# A nanobody at the surface of a sponge lysozyme

Our target is a lysozyme from the sponge Amphimedon queenslandica. The site is a tyrosine-rich surface of loops and neighboring helices and strands.

Here is the target sequence: MAKRMLPLLALSLPLLLLQPSEAAVTGECNSYEREKVNEGYYECLHTDPRTGLSYLGVGFNLYGYEADTQLGKVGANYINIMNGTECLNDTQIKELFKLSMADALECASNFLYKSWSPLTLNAKSAIIDMAFDYHYIGCYPVFPSRGLQDFVNLRSALSEKPPNYNKAGSILKDSTWCGQEPKRCQEAIDCITIKEQTMIN

And here is our starting nanobody: EVQLVESGGGLVQTGDSLRLSCAASGSISSRYAMAWFRQAPGKQRELVARVVRFDITNYADFAKVRFTISRDTAKQTVYLQMSSLRPEDTAVYYCAVIYGKGSYWGQGTQVTVSS

Structure prediction before any mutation:
Amino acid sequence: MAKRMLPLLALSLPLLLLQPSEAAVTGECNSYEREKVNEGYYECLHTDPRTGLSYLGVGFNLYGYEADTQLGKVGANYINIMNGTECLNDTQIKELFKLSMADALECASNFLYKSWSPLTLNAKSAIIDMAFDYHYIGCYPVFPSRGLQDFVNLRSALSEKPPNYNKAGSILKDSTWCGQEPKRCQEAIDCITIKEQTMIN
Amino acid sequence: EVQLVESGGGLVQTGDSLRLSCAASGSISSRYAMAWFRQAPGKQRELVARVVRFDITNYADFAKVRFTISRDTAKQTVYLQMSSLRPEDTAVYYCAVIYGKGSYWGQGTQVTVSS
């Protein structure tokens, strides 16, 4: 087992059988359509000349340890993508998104561990979106940031019994992330708290 | 922590060449990009060139012919060879390491090209 636990891989038989399929934990904050708005949609490598940051597909993390392997899984060549001689088609982008979202789910569930299961679907979707936002948060430790793991007060609020969604929303509101991406952050706050406040029509 | 130290800037004449160097302290993953940016007075900062994993390079249009970026991975050093310099190349040149969540920046080195 490398650095990640795959929900589809077999676990030790005496403790657990195979986990239920986790192919789709999708709420309002991590859907493909929402993430296209958040991250853009790029068939070819796009590099912002002001920041030097590059974008591909829908939120694909070109800086991750497995970026070249992940592109290979959808039939793309990392070198050709990065030098501009290859682009992705819509099918490749959708498959790459599923891989990226599976990684974000693993990250989000590991962040909360035993406190993950009781969360509402939309609260889960917000945490997954935070893990998916690799430019500002992300999953993997990238020195000096530990990404989602740096949100220790958020973990504490969501680990209360029952989870303290209003406190979690206030913590996000005060975060640096909310200053950097105010619209995306507010949408995550809404997902964390909406079920309790706006479930009527 | 990553710190960047630029060198090689200065005052030169039109047509001259200049080589900028930037050494990074601390550990840099091979998946980070290293780049040169520049900012002329009153202008926005702009990418000049970058080198990414597997020594793939990208250049701004103004740099494609006259500038060459290269990297010595063992020394964690990136270079910018600038040739046929023109007065419009006058700017502060910044070294950067780009790691996806943000970047580390040097303090910059002034390049001034007199006519």

All the structures and binding effects we discuss are computed, and would need confirming by experiment. Numbering runs sequentially along each chain, with no antibody scheme.

At the start, binder R31 in CDR1 lies against target Y65, and binder R53 in CDR2 forms a salt bridge with target D68. In CDR3, I98 rests on target Y63 and Y104 on target P144. Each candidate is built from, and compared with, the best design so far, which we call the baseline.

## The CDR loops and the target's tyrosines

Our first candidate combines Y to R at position 32 in CDR1 with Y to F at position 104 in CDR3. In silico, this should lower affinity, so we keep the baseline. Y32 has no steady partner, and arginine only grazes target Y65, Y140, P141 and V142. The ring at 104, now without its hydroxyl, trades target P144 for V142.

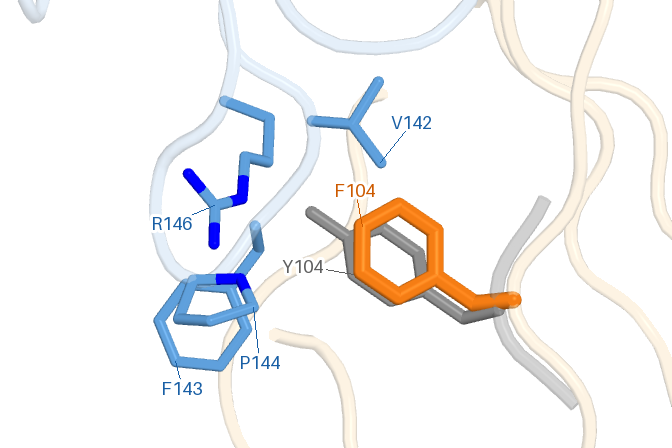
Y to F at position 104 near target V142 and P144, with the old binder laid onto the new pose, the old side chain gray, the new one orange and target residues blue. Here and below, any dashes link polar atoms that lie close in one sampled model; the text counts only contacts that most of the models share.

Next come R to Y at position 50 in CDR2 and K to N at position 101 in CDR3. Against the baseline, the predicted outcome is a large loss. R50 only brushes target Y63, K101 has no steady contact, and the candidate cannot be placed reliably. Two positive charges go, but the contacts do not explain the drop.

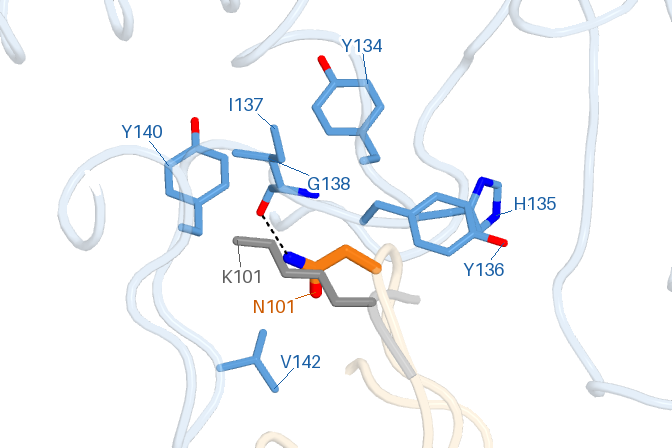
K to N at position 101, with target Y134, H135 and I137.

What about two conservative mutations, R to K at position 31 and I to V at position 98? For this binder, they are expected to hinder binding severely. The original residues lie against target Y65 and Y63, respectively. With the flat guanidinium group and one carbon of isoleucine gone, no dependable pose emerges.

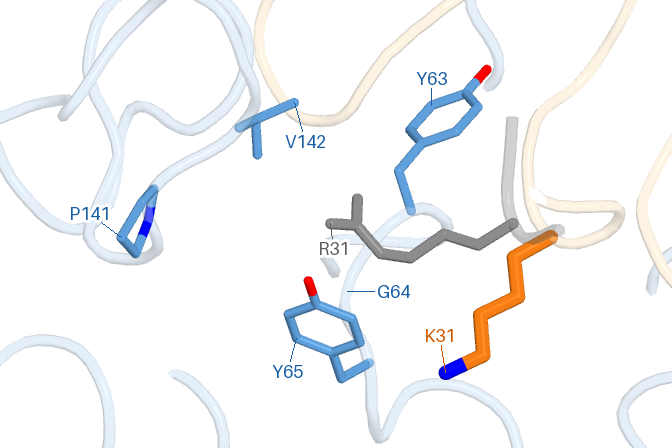
R to K at position 31, laid onto the earlier pose near target Y63 and Y65.

Now we pair Y to R at position 32 with K to M at position 101. Modelling says this weakens the interface. Neither original residue holds the target steadily and the new pose is uncertain, so we have no structural explanation.

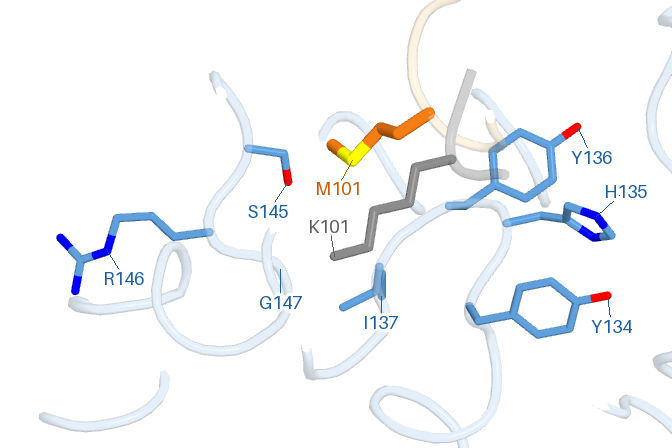
K to M at position 101, with target H135, Y136 and S145.

We then take R to N at position 31 with I to V at position 98. In silico, affinity should stay about the same, and the baseline stands. The pose shifts: N31 skims target Y63, G64 and Y65, while V98 settles on target G52 and L53. Binder Y104 leaves target P144, but binder N58 and K101 gain hydrogen bonds to the backbones of target M82 and H135, perhaps compensating. So valine at 98 can be tolerated, depending on its company.

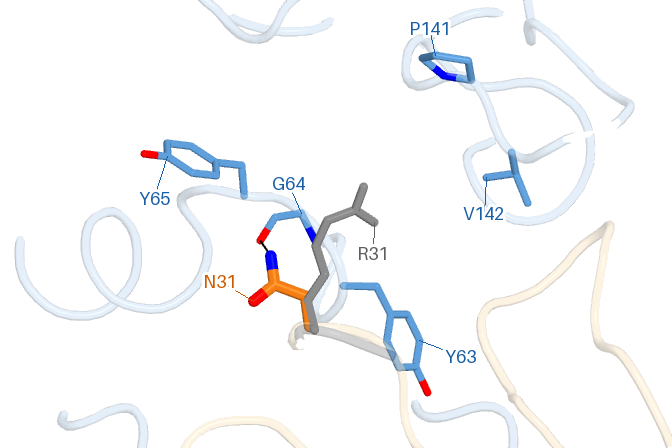
R to N at position 31, with target Y63, G64 and Y65.

Within CDR3, consider G to R at position 102 and Y to L at position 104. The computed result is a loss relative to the baseline. G102 lightly touches target H135 and Y104 rests on target P144, whereas their replacements cannot be located with confidence. Losing either glycine's flexibility or the ring against proline could be responsible.

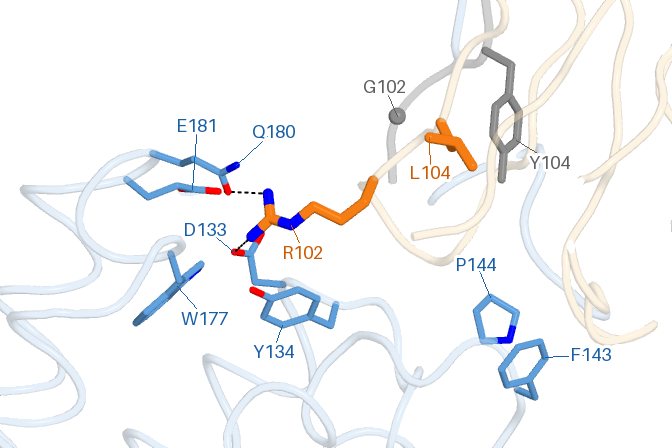
G to R at position 102 and Y to L at position 104, with target Y134, F143 and P144.

The next candidate has R to W at position 31 and, in CDR3, Y to V at position 99. Together they are predicted to hinder binding. A bulky ring replaces the arginine on target Y65, and a small branched side chain replaces the tyrosine grazing target F143. Without a trustworthy pose, we cannot see how either fits.

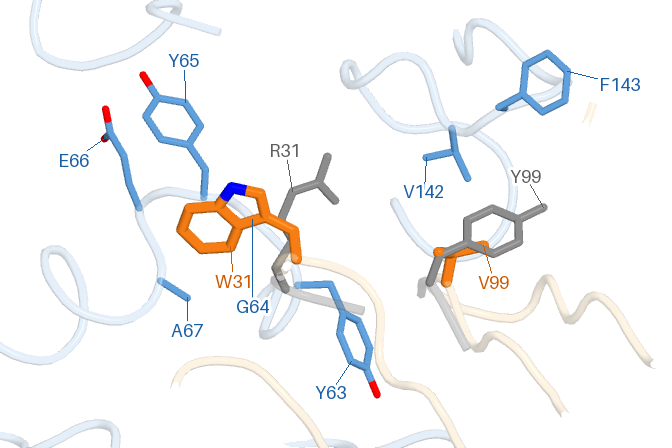
R to W at position 31 and Y to V at position 99, with target Y63, Y65 and F143.

## CDR2 and its neighbors

We turn to R to Y at position 50 with I to L at position 56. The modelled interface weakens greatly. In the baseline, R50 has only a glancing contact with target Y63 and I56 has no steady one. The candidate finds no clear pose, leaving the cause open.

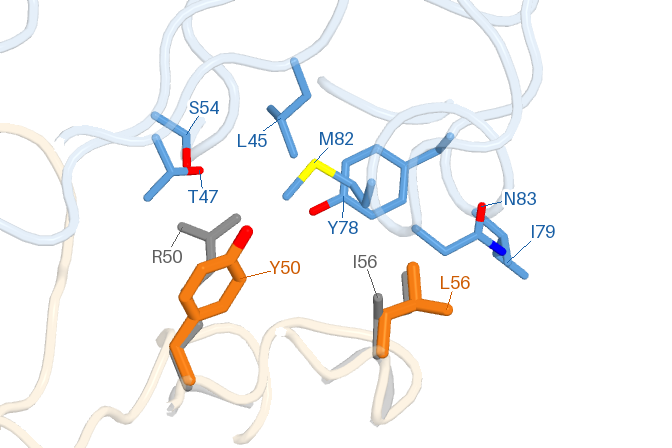
R to Y at position 50 and I to L at position 56, laid onto the earlier pose near target T47, Y78 and M82.

Suppose we add two rings, R to Y at position 53 and N to Y at position 58. In silico, that should reduce affinity. N58 has no regular partner, but R53 pairs with target D68, and neutral tyrosine cannot keep that salt bridge. This is a plausible cost, although the new pose is unresolved.

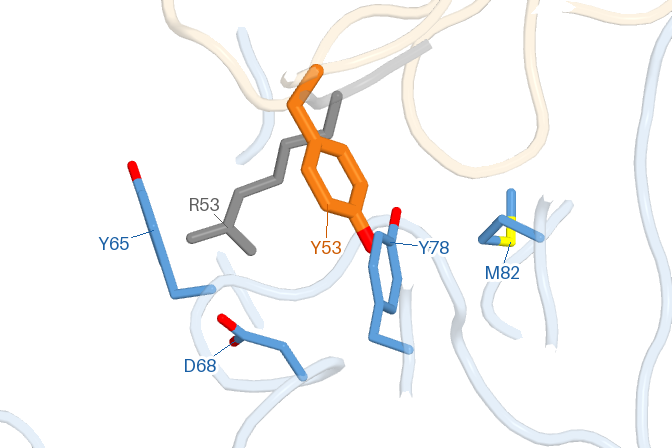
R to Y at position 53, laid onto the earlier pose near target Y65, D68 and Y78.

Next we have R to L at position 50 and F to N at position 54. Compared with the baseline, still our starting design, the prediction is a loss. In a shifted pose, leucine sits against target Y63, which arginine only brushes, and position 54 remains unengaged. Binder K101 and Y104 pick up target Y134 and V142, so the added contacts do not explain this result.

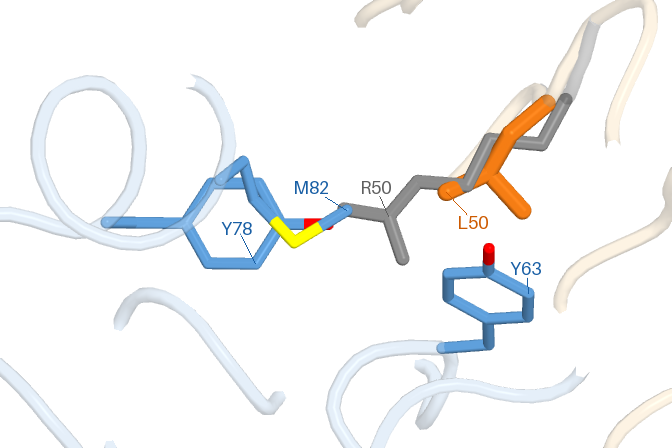
R to L at position 50 near target Y63, Y78 and M82, with the old binder laid onto the new pose.

Now take R to P at position 31 and V to F at position 52. For this binder, the pair is predicted to help binding, and it becomes the baseline. Where valine has no steady contact, phenylalanine reaches target L45 and M82, hydrophobic partners that suit its ring. Position 31 lets go of target Y65.

The pose also moves. Binder Y32 meets target L62 and Y63, and framework F37 meets target T47, while the salt bridge to target D68 and the contact with target P144 disappear. The hydrophobic fit may drive the gain, but proline could also contribute by stiffening CDR1.

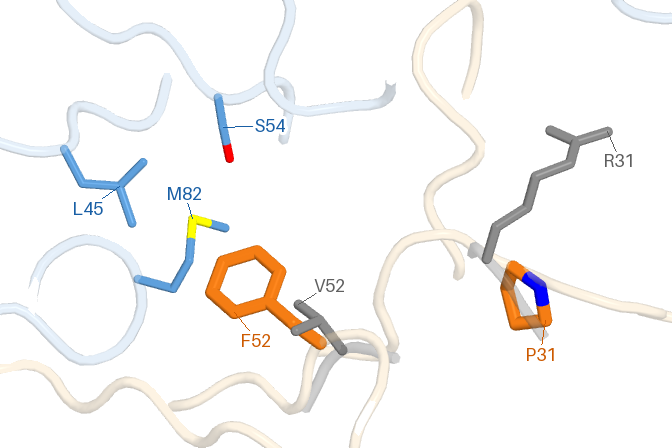
R to P at position 31 and V to F at position 52, with target L45, S54 and M82 and the old binder laid onto the new pose.

## The target's strands and the loop around H135

From here we test R to E at position 50 and, in CDR3, S to E at position 103. Modelling says the interface weakens sharply. In this baseline, binder R50 hydrogen-bonds to target T47 and S54, and S103 to the backbone of target T51. Glutamate's charged side chain cannot donate hydrogen bonds, which may help explain why no reliable pose appears.

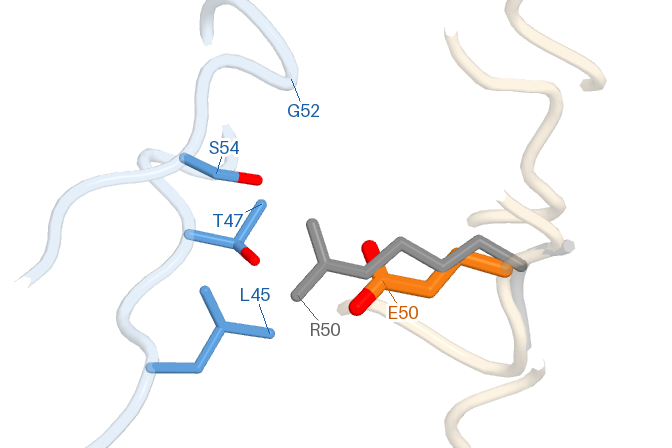
R to E at position 50, laid onto the earlier pose near target T47 and S54.

Our next mutations are G to I at position 100 and K to R at position 101. In silico, they should raise affinity, and we carry both forward. Glycine only skims the surface, whereas isoleucine nestles against target Y63, Y134, H135 and V142, with a backbone hydrogen bond to H135.

Lysine at 101 already contacts target H135 and V142 and bonds to the backbone of I137. Arginine keeps these, touches target Y136, and adds hydrogen bonds to S145 and the backbones of Y134 and H135. Both the hydrophobic bulk and the extra donors plausibly help.

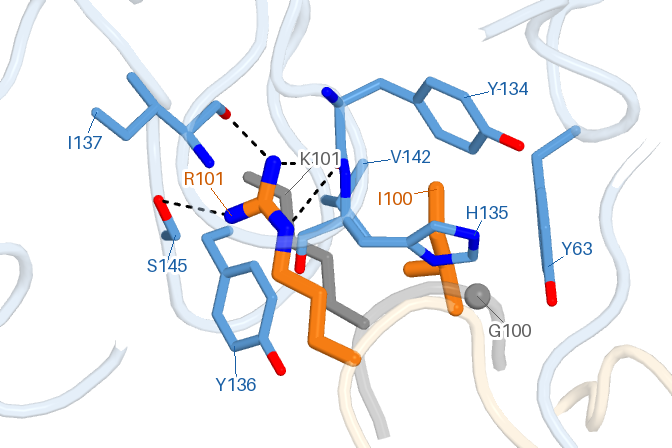
G to I at position 100 and K to R at position 101, with target Y63, Y134, H135 and I137.

Back in CDR2, we combine R to Y at position 50 with R to K at position 53. The predicted outcome against the baseline is a large loss. Tyrosine stays against target T47 but exchanges hydrogen bonds with T47 and S54 for one to the backbone of G52. Lysine firms up a faint contact with target Y78. Meanwhile, binder F37 loses target T47 and I100 loses its bond to target H135, suggesting a disturbance across the interface.

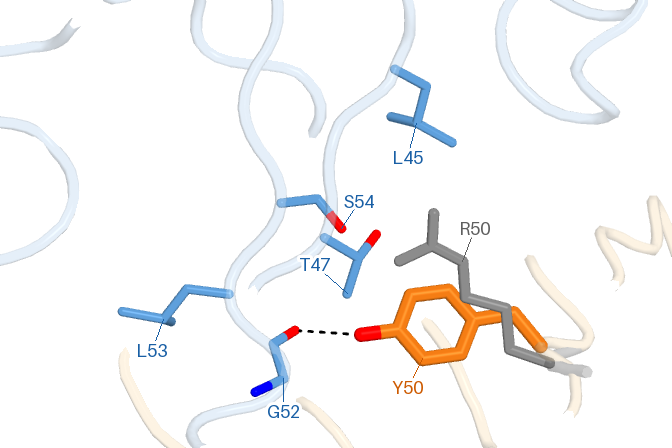
R to Y at position 50, with target T47, G52 and S54.

Consider Y to M at position 32 with I to L at position 98. These are expected to hinder binding. Methionine keeps target Y63 but loses L62, while leucine, like isoleucine, rests on target G52. Binder F37 comes off target P49, and I100 and R101 each lose a hydrogen bond to target H135. Modest changes of shape seem to unsettle CDR3.

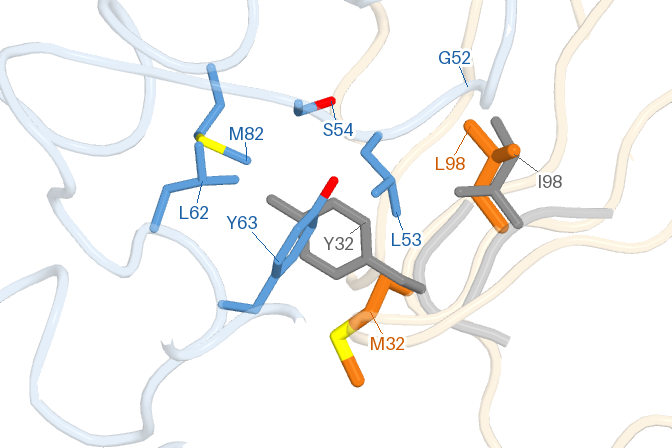
Y to M at position 32 and I to L at position 98, with target G52, L62 and Y63.

Then come F to Y at position 52 and I to R at position 98. The modelled interface is much weaker, with no convincing pose. One mutation adds a hydroxyl to the ring on target L45 and M82, and the other puts a charge where isoleucine meets target G52. Burying either polar group could be costly.

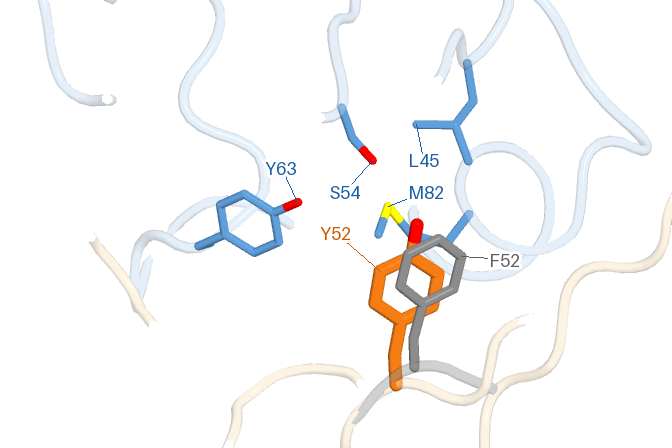
F to Y at position 52, with target L45, S54 and M82.

Now we pair R to T at position 50 with Y to K at position 99. In silico, affinity should rise, and this becomes the baseline. Threonine gives up arginine's bonds to target T47 and S54, and lysine only grazes target L53 and V142, much as tyrosine grazes L53 and Y63.

The new contacts are in CDR1: the backbone of S29 hydrogen-bonds to target Y65, and P31 lies against target Y63 and Y65. Binder Y32 leaves target Y63, and F37 leaves target T47 and P49. A small residue at 50 may let the binder resettle, but we cannot separate its effect from that of K99.

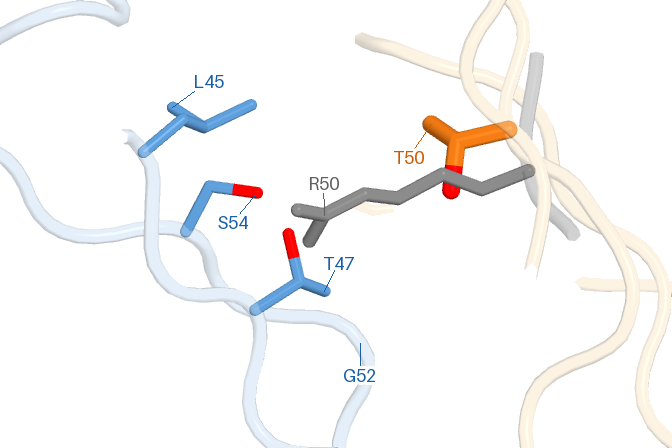
R to T at position 50, with target L45, T47 and S54.

## The whole interface

That candidate is our best overall, predicted to bind far better than the start. It carries P31, T50, F52, K99, I100 and R101.

Here is its sequence: EVQLVESGGGLVQTGDSLRLSCAASGSISSPYAMAWFRQAPGKQRELVATVFRFDITNYADFAKVRFTISRDTAKQTVYLQMSSLRPEDTAVYYCAVIKIRGSYWGQGTQVTVSS

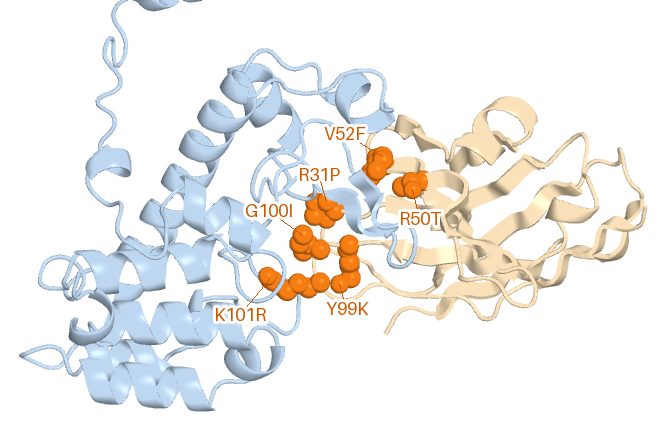
The final complex, with the target pale blue, the binder pale orange and side chains that differ from the start as orange spheres.

So what does this target want? In CDR3, the predictions favor hydrophobic side chains at 98, against target G52 and L53, and at 100, among target Y63, Y134 and H135. At 101 they favor arginine, donating hydrogen bonds to the backbones of target Y134, I137 and Y140.

In CDR2, they favor a nonpolar ring at 52 on target L45 and M82. Binder F54 and I56 cover the helical surface around target Y78, while polar R53 and N58 bond to the target's backbone. In CDR1, compact P31 and the backbone of S29 hold target Y65. The framework joins in too, with F37 and L47 lying along target residues 47 to 52, and Q44 and R45 bonding to the target's R50.

The predictions lean against tyrosine or glutamate at binder position 50, where small threonine is accommodated, and against added polarity at 52 or charge at 98. Because every mutation comes with a partner, each of these preferences remains an inference.